# Side-chain replacements in a nanobody directed at chorismate mutase

The surface covered by this nanobody (VHH), on a chorismate mutase from Spirochaetaceae, consists of a helical stretch rich in acidic residues and the loops beside it. All structures and binding outcomes described here come from computation, and none has been measured.

Target sequence: MVTAVRGATTVEFDTESDTIDRVLELVDNLFESNKLEEFNIISIIFSVTDDLVAINPAAALRAKGGYGDYPLFCTQEPKSIGALKQAIRVLITWNGDGTKGIPCYLHNAKVLRPDLV

Starting nanobody: QVQLQESGGGLVQAGGSLRLSCAASGGTISSYAMGWFRQAPGKEREFVAASSRSGVLTYYADSVRGRFTISRDNAKNTVYLEMNSLKPEDTAVYYCAAGRYLSSDGNGEEGYLFWGQGTQVTVSS

In silico complex, binder last:
């Protein structure tokens, strides 16, 4: 059964190292919480705010060799007044067992889902 | 099948440091959560530290937090445990383990599929 989950994080400094760490933190959390297996992944789609340019989040995901063969895609987050700065959002879609996905919102991105702890 | 081999154990004085290594073969650790456990004589095996598959998320037993550091080098297919400020109560056989996921509370052997043979660490007073 096709299942999807969203998550988001922010980057403190627009550097390769901080972006790699924050992307991997976010995706590791989503994989762990949802018990995701590589074979079941359909796609991972990122969006990035235009104030982050140091490294593409899809490249950051692969920087330490842990994530691999499924389609990765990255798009620019739409601009809006008052929007969260230096933010990376992710959508993971997979072949699941019907269990609802567990979202993950980290660092300053927690403001997007204050209803989550 | 992934096979794990620990090394780096030995005898050290209290307050000293050791670095344990866990080399993997027959598979790659990049797809696994990795953990360190320890067992003192006559005691149950207990959780020490764990690392998510990328190494960015780490967890520690309260008894070692601030003194021990888990790290991994996926390119070298190796996980490490750096142990500082060692105490006599850290004396144990230390085991490396690989599993699909970290336990949600980080403390159980549940879910670890592959285990090394262990390396002895002895901390003298």
């Amino acid at each position: 059964m096709v299942t999807a989950v969203r998550g988001a994080t922010t980057v403190e400094f627009d550097t390769e190292s901080d972006t790699i760490d924050r992307v991997l933190e976010l995706v590791d959390n989503l994989f762990e919480s949802n018990k995701l297996e590589e074979f079941n992944i359909i796609s991972i789609i990122f969006s990035v705010t235009d104030d982050l340019v140091a490294i593409n989040p899809a490249a950051a995901l692969r920087a330490k060799g842990g994530y691999g063969d499924y389609p990765l895609f990255c798009t620019q987050e739409p601009k809006s007044i008052g929007a969260l700065k230096q933010a990376i959002r992710v959508l993971i879609t997979w072949n699941g067992d019907g269990t609802k996905g567990i979202p993950c919102y980290l660092h300053n991105a927690k403001v997007l889902r204050p209803d989550l702890v | 099948q992934v096979q794990l081999q620990e090394s780096g154990g030995g005898l050290v004085q209290a307050g000293g440091s050791l670095r344990l290594s866990c080399a993997a073969s027959g598979g790659t650790i990049s797809s696994y959560a990795m953990g360190w456990f320890r067992q003192a004589p006559g005691k149950e095996r207990e959780f020490v530290a764990a690392s998510s598959r990328s190494g960015v998320l780490t967890y520690y037993a309260d008894s070692v937090r601030g003194r021990f550091t888990i790290s991994r080098d996926n390119a070298k297919n190796t996980v490490y445990l750096e142990m500082n400020s060692l105490k006599p109560e850290d004396t144990a056989v230390y085991y490396c383990a690989a599993g699909r996921y970290l336990s949600s509370d980080g403390n159980g052997e549940e879910g670890y599929l592959f285990w090394g043979q262990g390396t002895q660490v002895t901390v003298s007073s």

Residues are numbered sequentially along each chain, without an antibody numbering scheme. The helical part of the target site comprises Asp21, Leu24, Glu25, Asp28, Asn29, Phe31, Glu32 and Glu38, while loops contribute Lys35 to Glu37 and Lys64 to Tyr67. Each variant is made from, and compared with, the best design so far, called the template. The first template is the starting nanobody, which cannot be placed reliably on the target.

## Variant 1: S30N

S30N in CDR1 greatly increases predicted affinity and gives the new template. The nanobody now adopts a well-defined position, with its Asn30 resting against target Gly65 and hydrogen bonding to that residue's backbone. Glycine leaves its backbone accessible, and the amide of asparagine may fit this loop better than the shorter serine.

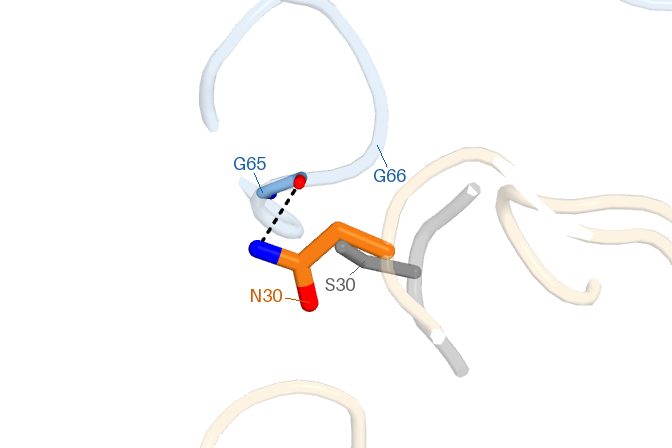
S30N near target Gly65 and Gly66, with the old side chain in gray, the new one in orange and target residues in blue. These views use one predicted model apiece and draw its polar contacts as dashes; the discussion ignores those that don't recur across predictions.

## Variant 2: V56N

V56N in CDR2 is strongly disfavored by the calculation and is dropped. The template's Val56 lies against target Leu24 and Glu25, whereas the variant has no dependable placement. A polar amide is probably a poor substitute for valine beside leucine and the aliphatic part of glutamate.

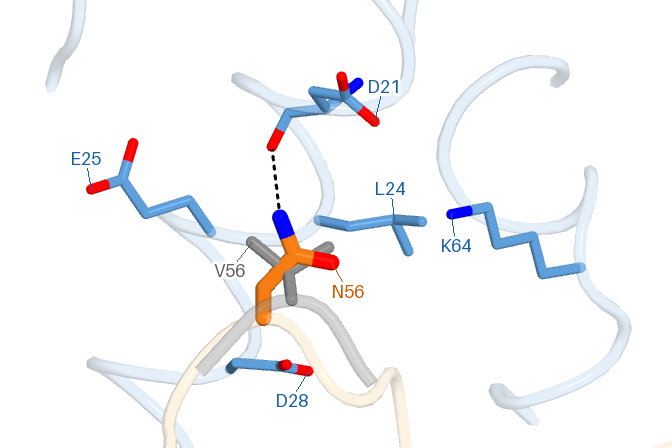
V56N with target Asp21, Leu24, Glu25 and Asp28.

## Variant 3: Y101H

With Y101H in CDR3, the modelled interaction gets stronger, and the replacement is kept. Binder Tyr101 contacts target Lys35 and hydrogen bonds to its backbone and to Glu37. His101 gives up the Glu37 bond but contacts both Lys35 and Leu36, bonding to the backbone of each. The smaller ring, with its two nitrogens, appears better matched to the main chain of this loop.

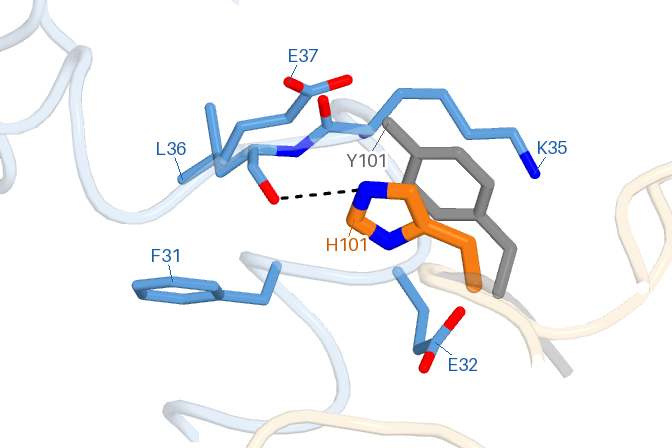
Y101H beside target Lys35, Leu36 and Glu37.

## Variant 4: S52R

S52R in CDR2 makes a much poorer predicted binder, so the template stands. Binder Ser52 sits against target Asp28 and hydrogen bonds to it. Arg52 instead reaches target Asn29 with a hydrogen bond and Glu32 with a salt bridge, and the nanobody shifts. Its Ser54 gains a backbone hydrogen bond to Asp28, but its Asn30, Arg53 and Val56 lose packing against target Gly65, Gly66 and Glu25, respectively. The complementary charge apparently cannot repay this disruption.

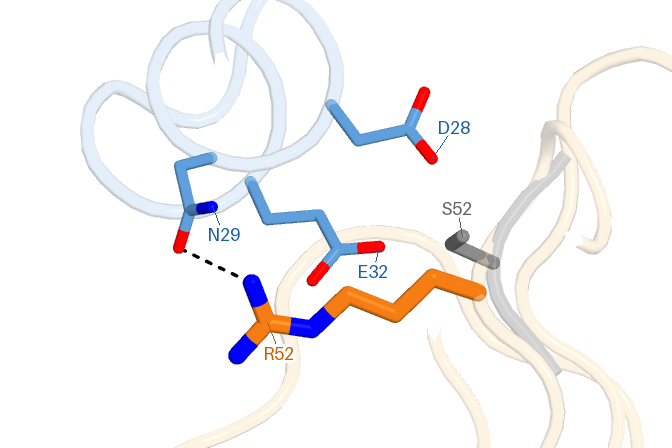
S52R with target Asp28, Asn29 and Glu32.

## Variant 5: H101L

H101L in CDR3 sharply decreases predicted affinity and is not retained. No trustworthy model of the complex emerges. A leucine side chain cannot reproduce the histidine's hydrogen bonds to the backbone of target Lys35 and Leu36, which is a likely cause.

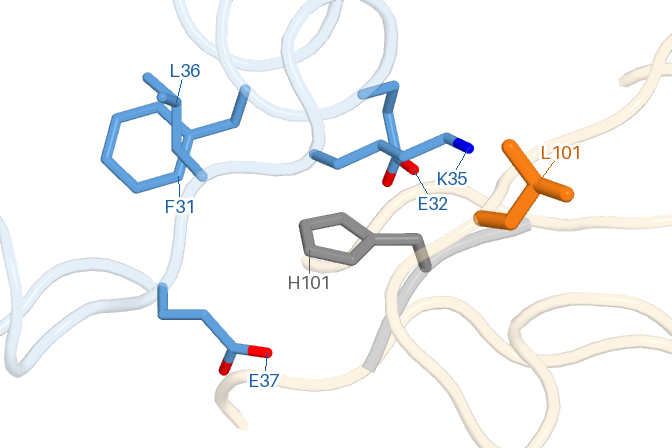
H101L near target Glu32, Lys35 and Leu36.

## Variant 6: R53S

R53S in CDR2 leaves the modelled interaction far weaker and is discarded. In the template, Arg53 lies against target Phe31, Gly66 and Tyr67, forms a salt bridge with Glu38 and hydrogen bonds to the Gly66 backbone. Serine has neither the length nor the charge to join helix and loop in this way, which plausibly explains the variant's uncertain placement.

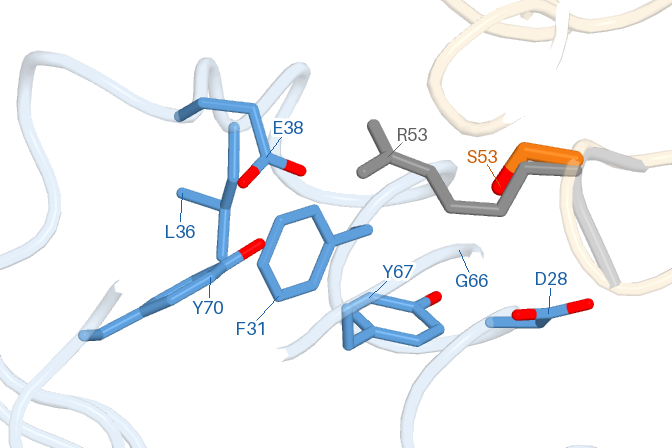
R53S, with the variant superimposed on the template's pose, among target Phe31, Glu38, Gly66 and Tyr67.

## Variant 7: L102E

L102E in CDR3 is heavily disfavored by the calculation, and leucine stays. Binder Leu102 rests against target Glu32, while its backbone hydrogen bonds to Glu32 and Lys35. With glutamate, the binding mode is unresolved. Backbone bonds remain chemically possible, so repulsion from Glu32 or lost nonpolar packing is the more likely explanation.

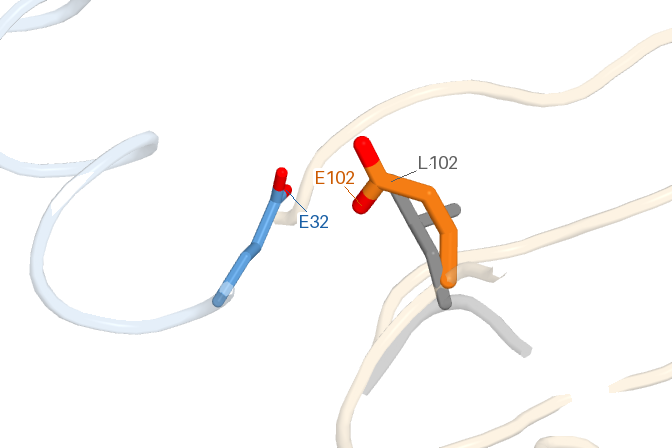
L102E next to target Glu32.

## Variant 8: L57P

After L57P in CDR2, predicted affinity decreases steeply, and the template is unchanged. Binder Leu57 covers target Asp28 and Asn29, but the proline variant cannot be positioned with confidence. Proline offers less reach and restricts the backbone, and either effect could disturb CDR2.

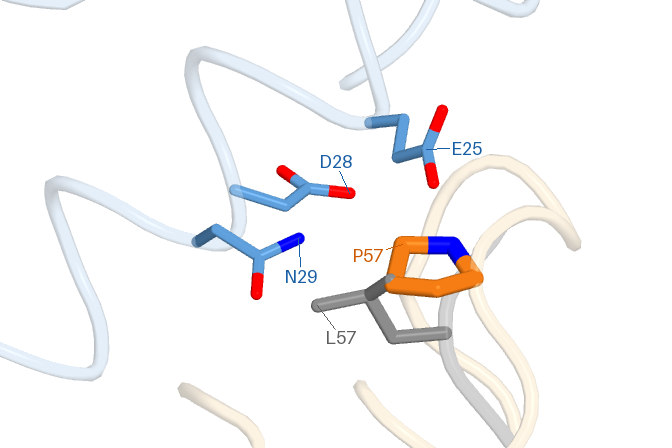
L57P with target Glu25, Asp28 and Asn29.

## Variant 9: S52Q

S52Q in CDR2 yields a far poorer predicted binder and is set aside. The template's hydrogen bond from Ser52 to target Asp28 gives way to a poorly defined complex. Glutamine can also donate hydrogen bonds, so the result suggests that a short side chain matters here as well as polarity.

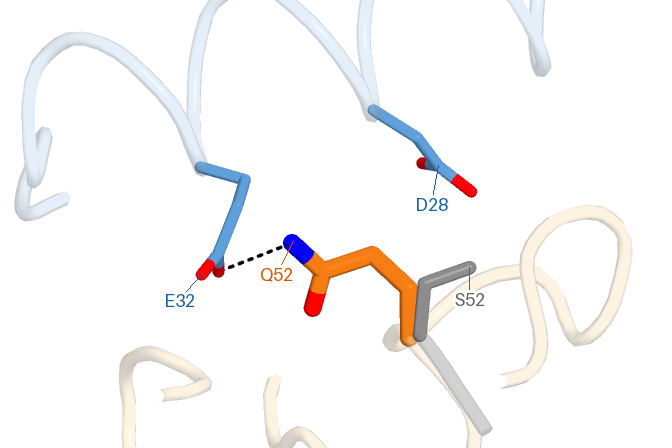
S52Q beside target Asp28 and Glu32.

## Variant 10: N30S

N30S, which restores the original CDR1 residue, weakens the modelled interaction, so Asn30 remains. Binder Ser30 still hydrogen bonds to the backbone of target Gly65 but no longer fits closely against it, and binder Arg53 loses its bond to the target Gly66 backbone. With His101 present, the nanobody thus finds a defined position without Asn30, although asparagine seems to seat it better on this loop.

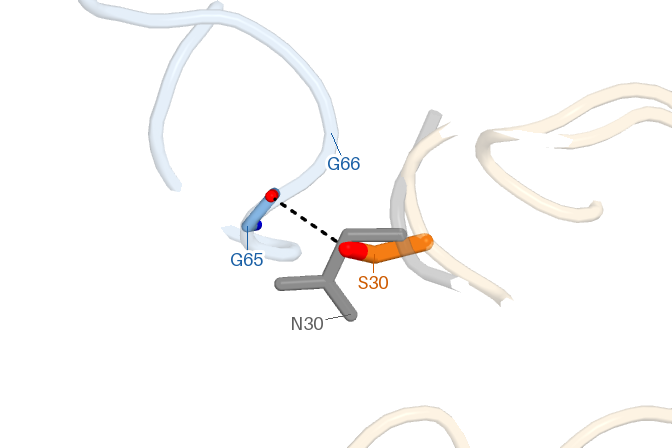
N30S near target Gly65 and Gly66.

## Variant 11: S31T and R100K

S31T in CDR1 and R100K in CDR3 together increase predicted affinity, and both enter the template. Binder Thr31 contacts target Glu38, as serine does. Binder Lys100 keeps the positive charge but only grazes target Glu37, where arginine makes closer contact. These contacts do not explain the gain, and neither replacement can be credited alone.

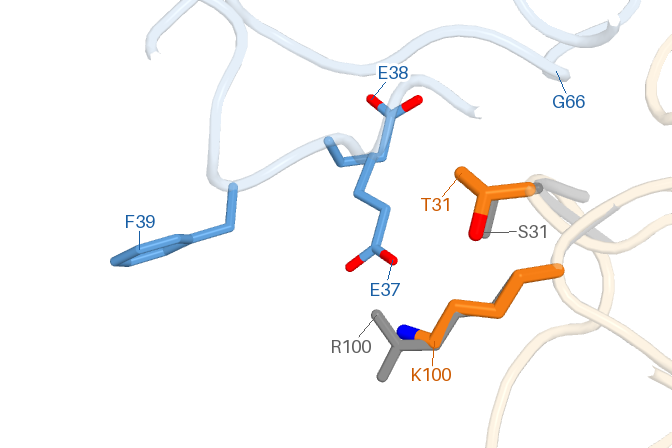
S31T and R100K with target Glu37, Glu38, Phe39 and Gly66.

## Variant 12: G55L

G55L in CDR2 is strongly disfavored by the calculation and is not carried forward. Binder Gly55 makes only marginal contact with target Asp28, yet the leucine variant has no reliable binding mode. Direct contacts say little here; the CDR2 turn may need a backbone conformation that glycine adopts more readily.

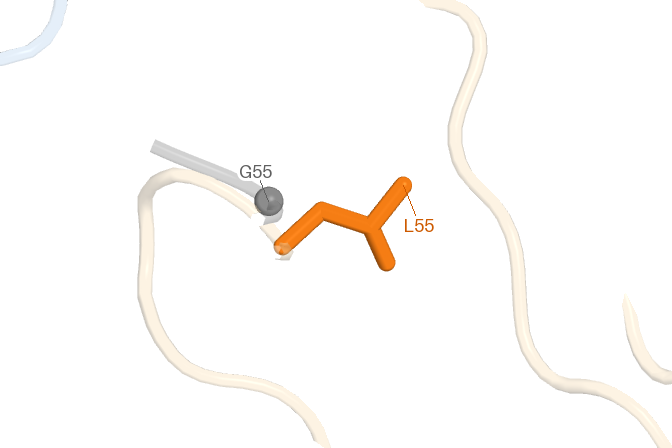
G55L, with no target residue near enough to be drawn.

## Variant 13: H101I

With H101I in CDR3, the modelled interaction gets much weaker, and histidine is retained. In the current template, His101 contacts target Glu32 and Lys35 and bonds to the backbone of Lys35 and Leu36. Ile101 keeps only the Lys35 contact, which supports the inference that this position needs hydrogen bonding.

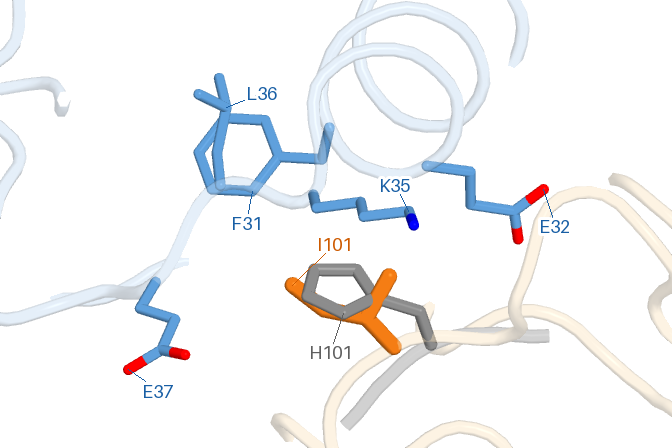
H101I beside target Glu32, Lys35 and Leu36.

## Variant 14: S52H

S52H in CDR2 causes a large decrease in predicted affinity and is rejected. The nanobody's position on the target becomes uncertain. The ring is probably too bulky to reproduce serine's close hydrogen bond to target Asp28, consistent with the arginine and glutamine results.

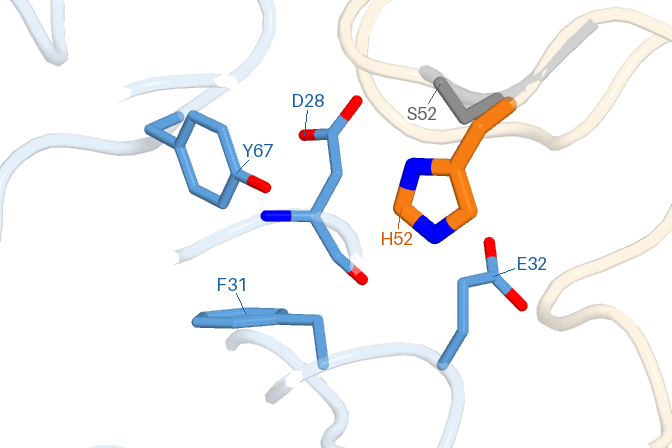
S52H, with the variant overlaid on the template's pose, near target Asp28, Phe31, Glu32 and Tyr67.

## Variant 15: H101L

H101L, now on the template carrying Thr31 and Lys100, again gives a much poorer predicted binder and is dropped. This time the complex is defined, with binder Leu101 touching target Glu32, Lys35, Glu37 and Glu38 but making neither of histidine's bonds to the loop backbone. Binder Asn30 also loses packing against target Gly65, and the nanobody's framework Asn74 loses its bond to the target Lys64 backbone. Broader nonpolar contact seems unable to replace specific hydrogen bonds among these charged residues.

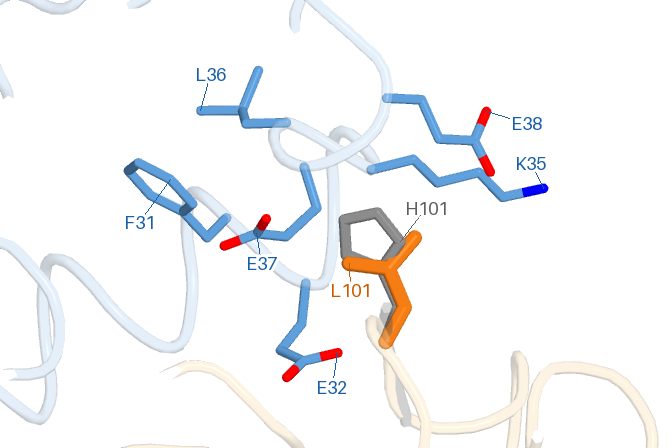
H101L with target Glu32, Lys35, Glu37 and Glu38.

## Variant 16: V56N

V56N, repeated on the current template, greatly weakens the modelled interaction, so valine stays. Binder Asn56 still touches target Leu24 and adds a hydrogen bond to the Asp21 backbone, but loses the Glu25 contact. Binder Ser52 also loses packing against target Asp28, and binder Arg53 its bond to the target Gly66 backbone. The new bond appears to come at the expense of the wider CDR2 fit.

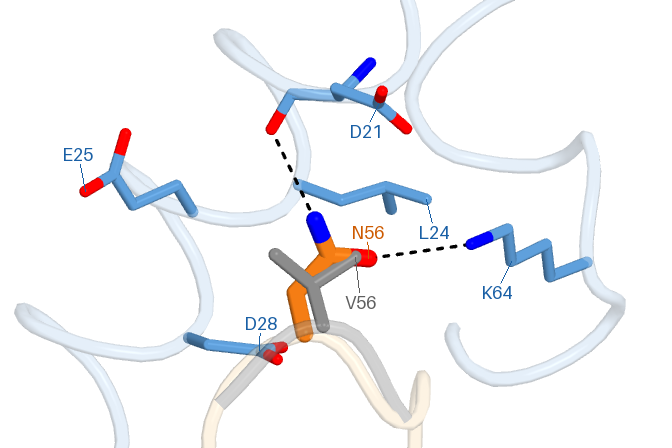
V56N near target Asp21, Leu24 and Glu25.

## Variant 17: S54Y

S54Y in CDR2 is heavily disfavored by the calculation and is not adopted. Binder Ser54 contacts target Leu24 and hydrogen bonds to Asp28. Tyr54 spreads across target Leu24, Asp28, Leu61 and Tyr67, bonding to Tyr67 and, through its own backbone, to Asp28.

Neighboring contacts rearrange. The hydrogen bond from binder Asn30 moves from the backbone of target Gly65 to that of Lys64, and the packing of binder Ser52 moves from target Asp28 to Glu32. Binder Val56 gains contact with Asp28, while binder Arg53 loses its bond to the target Gly66 backbone. Accommodating the ring probably costs more than its extra contacts return.

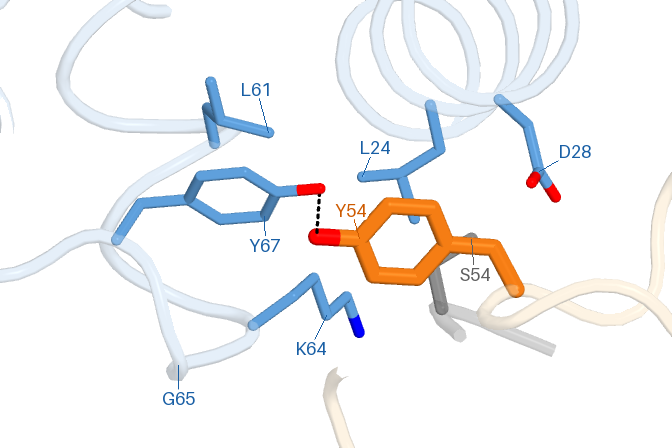
S54Y among target Leu24, Asp28, Leu61 and Tyr67.

## The design with S30N, S31T, R100K and Y101H

Variant 11 is the best design overall. It is a far better predicted binder than the starting nanobody, and its interface is modelled with confidence.

Final sequence: QVQLQESGGGLVQAGGSLRLSCAASGGTINTYAMGWFRQAPGKEREFVAASSRSGVLTYYADSVRGRFTISRDNAKNTVYLEMNSLKPEDTAVYYCAAGKHLSSDGNGEEGYLFWGQGTQVTVSS

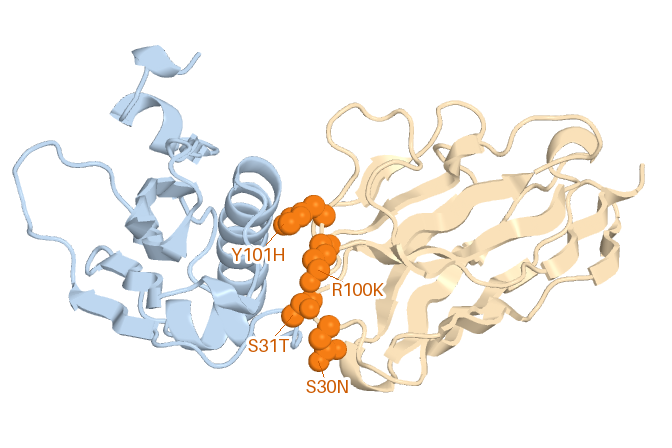
The whole final complex, with the target in pale blue, the nanobody in pale orange and the side chains that differ from the start as orange spheres.

## What the predictions favor

At the target's loops, the predictions favor polar side chains that hydrogen bond to backbone: binder Asn30 at target Gly65, and binder His101 at target Lys35 and Leu36. Binder Asn74 makes a similar bond at target Lys64, although its contribution is untested. Binder Thr31 and Lys100 are favored as a pair, for reasons that remain unclear.

Along the helix, the calculation prefers small serines at binder positions 52 and 54 to engage target Asp28, with glycine at binder position 55. It favors a long, positive Arg53 on the binder to link target Glu38 with Phe31, Gly66 and Tyr67. The binder's aliphatic Val56, Leu57 and Leu102 cover the helical face from target Leu24 to Glu32.

The predictions argue against larger residues at binder positions 52, 54 and 55, serine at 53, asparagine at 56, proline at 57, aliphatic residues at 101 and glutamate at 102. Even on this acidic surface, an added salt bridge or a broader contact is disfavored where it comes with the loss of neighboring interactions.